User: Which surface of this Bacillales NUDIX hydrolase does the minibinder cover?

Target: MIMPTHIVAVGGIVEDHQGNILLVKTKDGGWVFPGGQVEVGENLTDALFREIEEESGIEVKVSHLIGIYSNTGIHKWYDGVTDVPTKVMLDFVCQPLGGELSVSDETTDSR

Starting binder: MSVRKLIDIALFHAAENLRELLRFLEGSDEDGDYEINLDFIFFDDDEIVPIKIKIKVDKRGDEYNITMSVRVRRRN

Computed backbone of the complex, before any changes:
Amino acid sequence: MIMPTHIVAVGGIVEDHQGNILLVKTKDGGWVFPGGQVEVGENLTDALFREIEEESGIEVKVSHLIGIYSNTGIHKWYDGVTDVPTKVMLDFVCQPLGGELSVSDETTDSR
Amino acid sequence: MSVRKLIDIALFHAAENLRELLRFLEGSDEDGDYEINLDFIFFDDDEIVPIKIKIKVDKRGDEYNITMSVRVRRRN
Repeated sequence: MIMPTHIVAVGGIVEDHQGNILLVKTKDGGWVFPGGQVEVGENLTDALFREIEEESGIEVKVSHLIGIYSNTGIHKWYDGVTDVPTKVMLDFVCQPLGGELSVSDETTDSR
Repeated sequence: MSVRKLIDIALFHAAENLRELLRFLEGSDEDGDYEINLDFIFFDDDEIVPIKIKIKVDKRGDEYNITMSVRVRRRN
């Protein structure tokens, strides 16, 4: 197949009414917004809810789309030959349904 | 949302992308010049706020020279 491939990803900026922001820790020790790739056949918001719950255990509602970015960074796959696909990321502001960000050890505020 | 908040969001993504590149470079052991180009479009009260972040990584053996430029513009 010679169709171009792009990675579509979603990210959640989960903010409670006190201004706390949900961050999750990566395997390499960095803190990031929860999110991940949209699977083939998956709706954007379904992917967002799935990734946030998988990574944090939190259910959220979507407030709005705050931004979009493209990443044309890493040029090759780890095999050193295959080009890395362009990533398009959609960032959504979200709110926890339970309003309980302060309960998780993974939370860190970012103002 | 303030411009500072939008810049913070962009910087979080930039850090994540840099860590991914560095992990790849440690695994590949290839020297060279590498580049991350992040082109953000943020929406703030009917305004579009473009933010561009460019990261350049020069790898020479076990030495890394990393530079970052950030450009922020508010549009009408």

Advisor: It covers an exposed strand edge and the sheet face beside it. The binder's first strand pairs with the target's backbone from I66 to T72, while its first helix lies across target I13, F33 and Y69 and reaches the loop around W77. The structures and binding outcomes here are all in silico predictions, not measurements.

Every mutation is in the binder. Each mutant is built on and compared with the template, the best design so far, and replaces it only by outperforming it.

User: What does K5R+H13R do?

Advisor: Both sit in the first helix. K5 grazes target R111, and H13 hydrogen-bonds to target Y69 and D91. The pair is predicted to be harmless. R5 forms a salt bridge with target E15, and R13 forms one with D91 but loses the Y69 bond, so gains and losses may cancel.

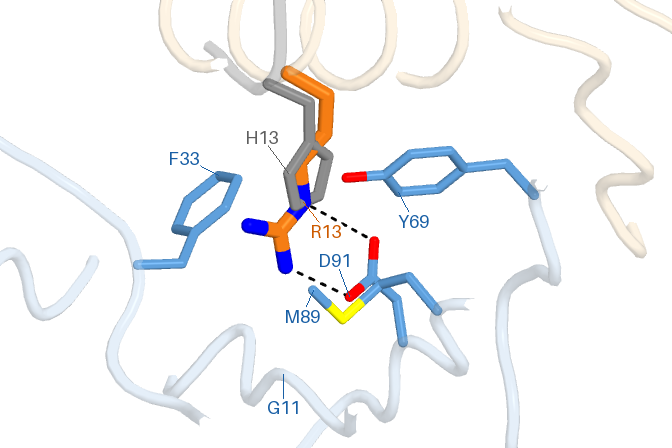
H13R near target F33, Y69, M89 and D91, with the old side chain gray, the new one orange and target residues blue. Here and below, any dashes link polar atoms that lie close in one sampled model; a bond that most other predictions lack is treated as absent in the text.

User: And H13R+F24Q?

Advisor: Alongside the same histidine, this changes F24, farther along the helix, which rests against target K76, W77 and Y78. Predicted binding is about the same. R13 again pairs with D91, while Q24 keeps only W77, suggesting that the ring's broader loop contact adds little.

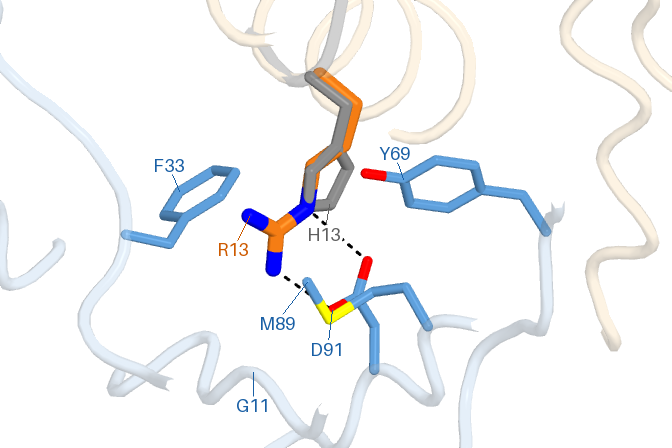
H13R beside target Y69, M89 and D91.

User: What about F24L+I41V?

Advisor: F24 lies on that loop, and I41, in the first strand, bonds backbone to backbone with target I68. The mutant performs like the template in silico. L24 only brushes target H75. V41 keeps the strand pairing, as suits a bond that uses no side-chain atoms.

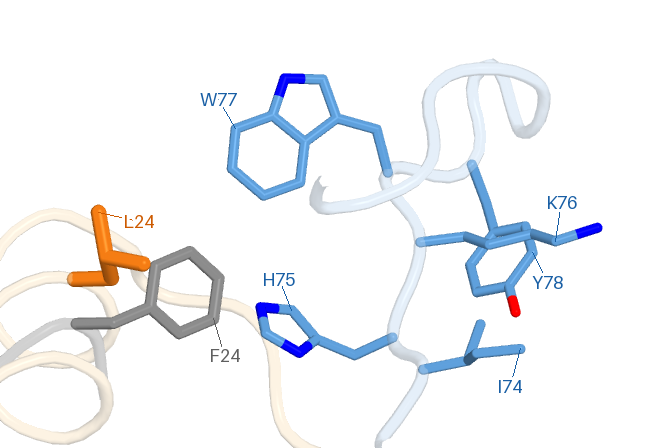
F24L by the target loop from I74 to Y78.

User: How does N17H+F43V fare?

Advisor: Helix residue N17 hydrogen-bonds to target N71. Strand residue F43 touches target L65, G67 and I68 and pairs with the I66 backbone. No real change is expected. H17 nestles against Y69 and N71 and bonds to both, while V43 retains only the backbone bond, possibly an even trade.

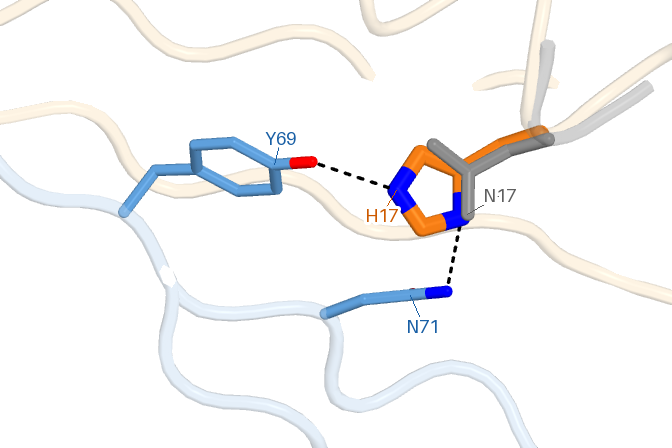
N17H with target Y69 and N71.

User: And E20M+F43S?

Advisor: E20, on the helix, is just within reach of target K87, and F43 covers the strand around target G67. This is predicted to weaken binding. M20 finds no lasting partner, and S43 bonds to the I66 backbone but lacks the ring's contacts. Valine lacked those too, so serine's weaker preference for strands, or the lost charge near K87, may be responsible.

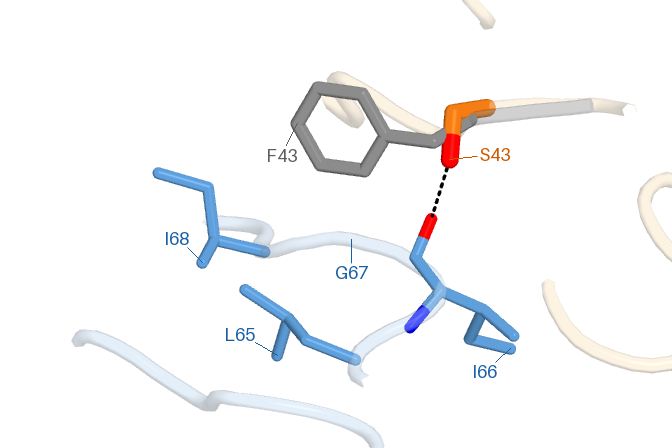
F43S along target L65 to I68.

User: What happens with F12P+F24Y+F40V?

Advisor: Helix residue F12 sits against target L23 and F33, F24 against the loop, and strand residue F40 against target Y69. The mutant underperforms in silico. P12 keeps only F33, Y24 skims K76 and W77, and V40 still meets Y69. Proline lacks the backbone NH that a helix needs, making it a plausible cause, though it is not tested alone.

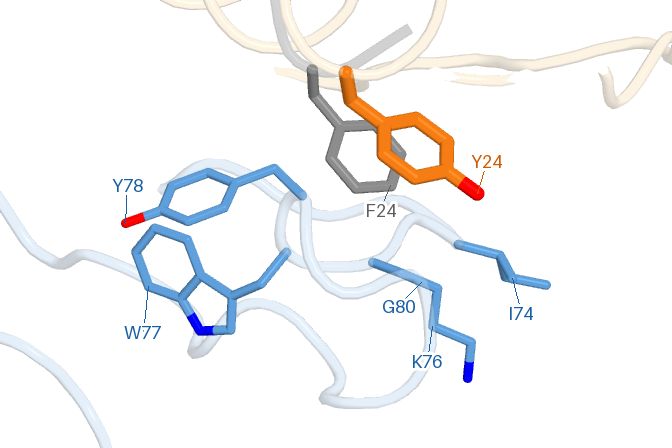
F24Y near target K76, W77 and Y78.

User: What about N17H+F42Y?

Advisor: N17 bonds to target N71, and F42, on the strand, lies over target I66 and G67. The pair is predicted to boost binding and becomes the template. H17 bonds to Y69 and N71, while Y42 keeps the ring contacts and adds a hydrogen bond to target D91. A hydroxyl suits a carboxylate bordering a greasy patch. N17H brought no gain alongside F43V, which points toward the tyrosine without isolating it.

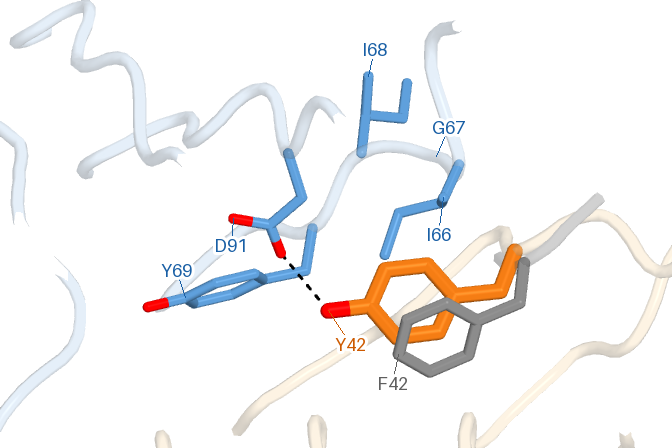
F42Y with target I66, G67 and D91.

User: And F40Y+Y42N+F43N?

Advisor: These strand residues cover target Y69, I66 and G67, with Y42 also bonding to D91. The mutant is expected to hurt badly. Y40 now bonds to D91, but N42 hardly reaches I66 and G67, and N43 keeps only its backbone bond. Supplying the D91 bond from elsewhere apparently cannot make up for replacing neighboring rings with small polar groups.

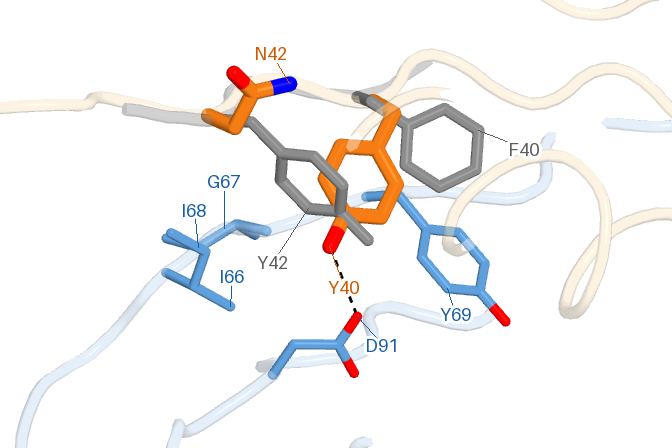
F40Y and Y42N over target I66 to Y69 and D91.

User: How about H13R+N37D+D39N?

Advisor: H13 bonds to target Y69 and D91. On the strand, N37 bonds to target N71 and T72, and D39 pairs with the S70 backbone. The predicted effect is neutral. R13 makes its D91 salt bridge, while D37 gives up a hydrogen bond to T72 and binder H17 loses N71. The strand's backbone pairing survives, which probably explains the tolerance.

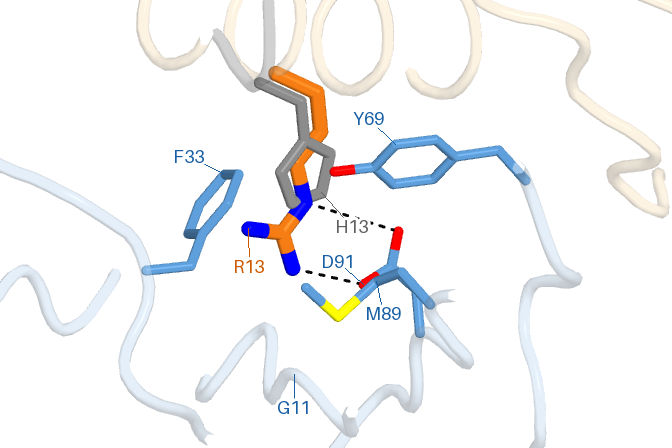
H13R among target F33, Y69, M89 and D91.

User: What does L6F+L38H+Y42V do?

Advisor: L6, early in the helix, grazes target I66. Strand residue L38 leans on target Y69 and N71, and Y42 spans I66, G67 and D91. The mutant is predicted to diminish binding sharply. It has no reliably modelled placement on the target, so new contacts cannot be read. Valine offers neither the tyrosine's ring nor its hydroxyl, but any of the mutations could contribute.

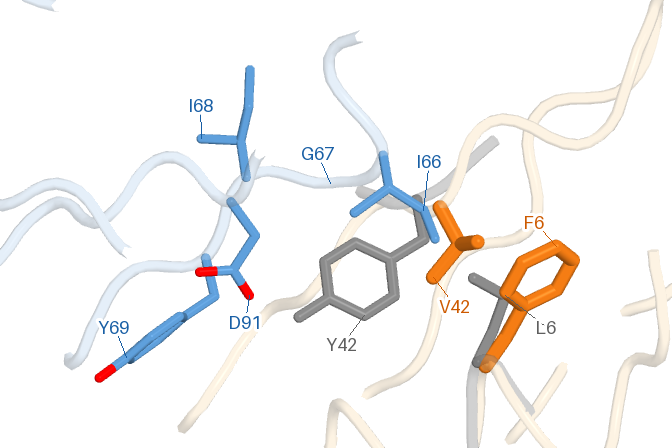
Y42V and L6F, with target I66 to Y69 and D91.

User: And F12I+H17N?

Advisor: In this template F12 touches target L23, W31, V32 and F33, and H17 bonds to target Y69 and N71. The mutant comes out level in silico. I12 contacts only F33, and N17 bonds to both of the histidine's partners. A smaller, helix-compatible hydrophobic residue seems sufficient at 12, and either polar group can serve at 17.

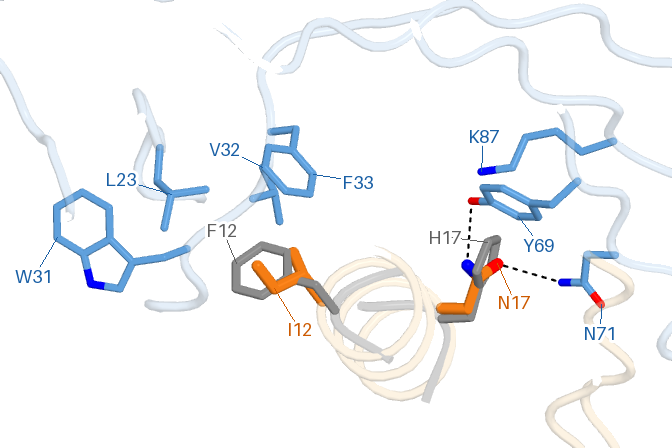
F12I and H17N near target L23, F33, Y69 and N71.

User: What about K5R+F12I+I36Q?

Advisor: K5 now has a salt bridge to target E15, F12 covers the patch around target F33, and strand residue I36 lightly touches target N71 and G73. The mutant outperforms the template in silico and takes its place. R5 keeps the salt bridge, I12 keeps F33, and Q36 skims N71, G73 and H75. These contacts do not explain the gain. K5R and F12I each appeared in neutral mutants, so I36Q or the combination may matter.

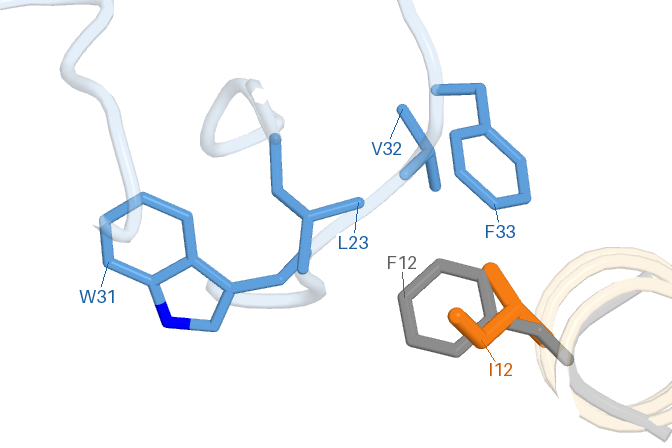
F12I beside target L23, W31, V32 and F33.

User: And H13R+Y42F?

Advisor: H13 and Y42 both hydrogen-bond to target D91, one from the helix and one from the strand. This is predicted to be harmful. R13 still engages D91, but F42 loses that bond and the G67 contact, keeping I66. Since H13R was tolerated in earlier mutants, the missing hydroxyl is the likelier cause.

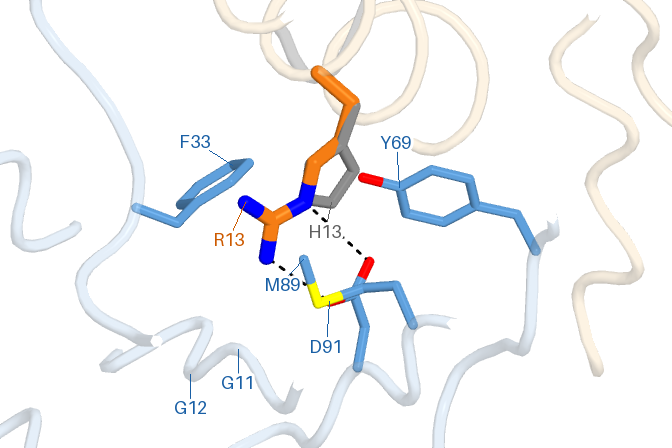
H13R facing target F33, Y69 and D91.

User: How does F24M+F43L do?

Advisor: F24 rests on target H75 and K76, and F43 touches target G67 while pairing with I66. The pair is predicted to be harmless. M24 has no persistent contact, and L43 holds only the backbone bond. Neither ring appears essential.

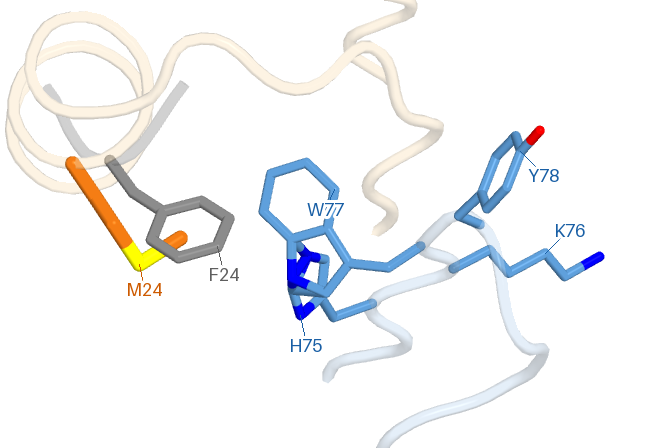
F24M near target H75 to Y78.

User: What about H13N+P50L+N65D?

Advisor: H13 lies against target F33, Y69 and D91, whereas P50 and N65, in the second and third strands, have no stable target contact. Binding is expected to hold steady. N13 still touches Y69 and bonds to D91, L50 and D65 stay out of contact, and binder E20 gains a salt bridge to target K87. A hydrogen-bond donor for D91 seems to matter more than size at 13.

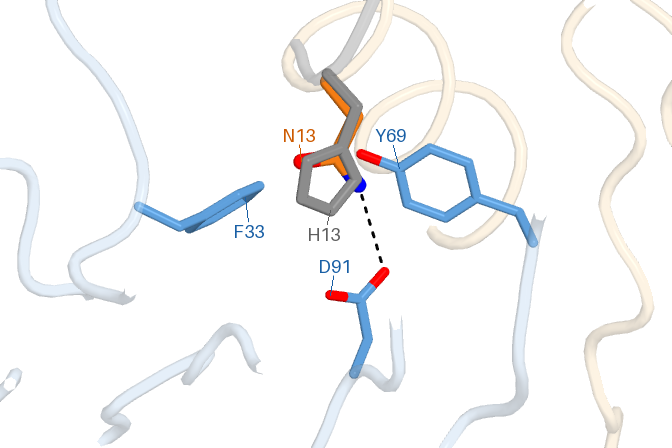
H13N with target F33, Y69 and D91.

User: And D44N+T67V?

Advisor: D44, in the first strand, and T67, in the third, make no lasting contact with the target. The prediction is essentially unchanged. Neither replacement finds a partner, which probably explains the indifference.

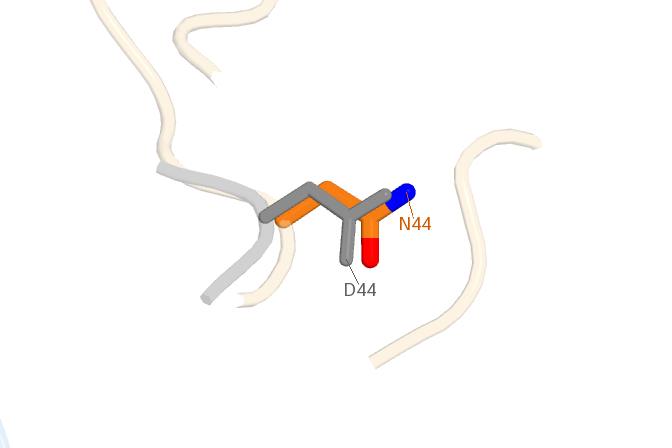
D44N, with no target residue close enough to be drawn.

User: What does I9E+D39N+F43L do?

Advisor: Helix residue I9 sits in the hydrophobic patch of target I13, F33 and I66, while D39 and F43 pair with the target strand. The mutant is predicted to weaken binding greatly. N39 and L43 keep their backbone bonds, but E9 loses I66, and binder Y42 loses its bond to D91. Both strand mutations were tolerated before, so the likely problem is a carboxylate pressed into a greasy patch near the acidic D91.

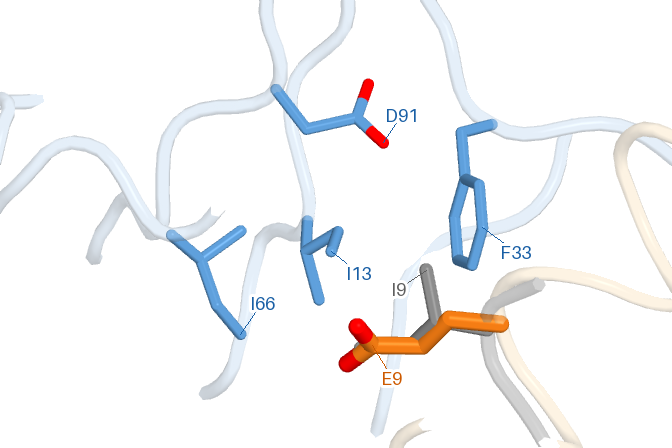
I9E among target I13, F33, I66 and D91.

User: And H13N+V70M?

Advisor: H13 bonds to target Y69 and D91, and V70, in the third strand, has no regular target partner. The mutant matches the template in silico. N13 again keeps the D91 bond, which may be enough, and M70 stays off the interface.

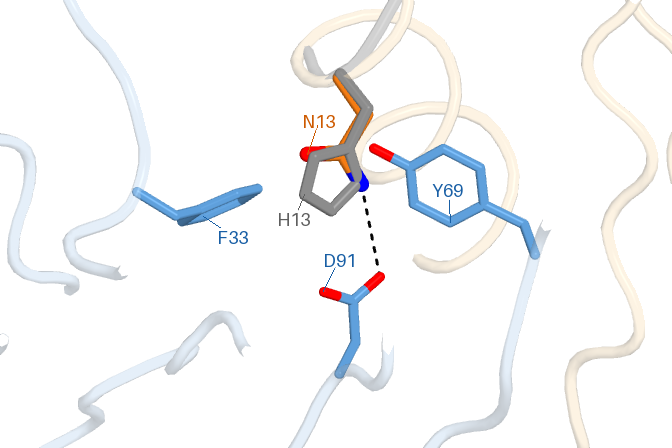
H13N next to target F33, Y69 and D91.

User: What about F24L+L38Y+F40K?

Advisor: F24 touches target H75 and K76, L38 touches target N71, and F40 lies against target Y69. The mutant is expected to hurt substantially. L24 shifts to target V84, Y38 and K40 both contact Y69, and binder H13 loses its hold on Y69. F24L was tolerated earlier, so extra bulk at 38 or a charge at 40 probably disturbs the fit around that tyrosine.

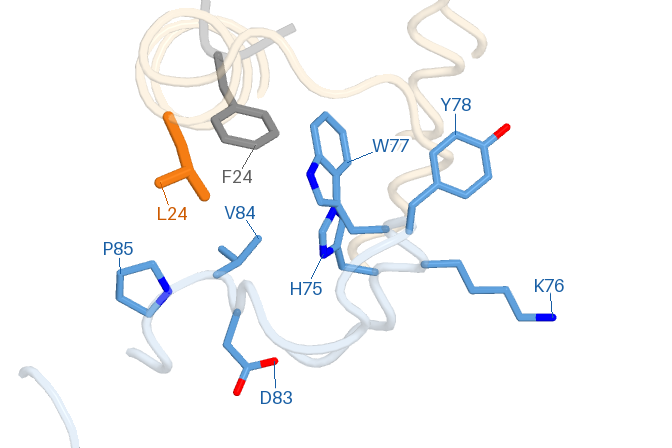
F24L near target H75, K76 and V84.

User: Which design is best overall?

Advisor: The template carrying K5R+F12I+N17H+I36Q+F42Y. It outperforms the starting binder in silico, and its interface is modelled with confidence.

Final binder: MSVRRLIDIALIHAAEHLRELLRFLEGSDEDGDYEQNLDFIYFDDDEIVPIKIKIKVDKRGDEYNITMSVRVRRRN

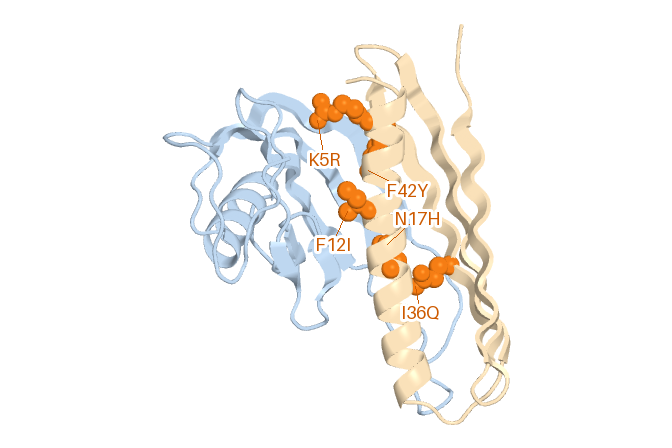
The final complex, with the target pale blue, the binder pale orange and side chains that differ from the start as orange spheres.

User: So what does this target want from a binder?

Advisor: The predictions favor a strand that pairs through binder positions 37, 39, 41 and 43 with target T72, S70, I68 and I66, beside a helix covering the sheet. Those backbone bonds tolerate conservative side-chain swaps. Tyrosine is favored at 42, where it covers target I66 and G67 and bonds to D91. Position 13 should also donate a bond to D91, whether as histidine, arginine or asparagine.

The predictions also favor hydrophobic residues at 9 and 12 against target F33, with leucine at 38 and phenylalanine at 40 near target Y69 and N71. Histidine or asparagine suits 17, and a positive residue at 5 can reach target E15. Position 24 is permissive, and the final design's Q36 has no clear role.

Mutants that fare worse in silico carry a charge at 9 or 40, proline at 12, histidine or tyrosine at 38, a replacement for Y42, or a small polar residue at 43. These are the changes to avoid, bearing in mind that each came with other mutations, so its individual blame is inferred.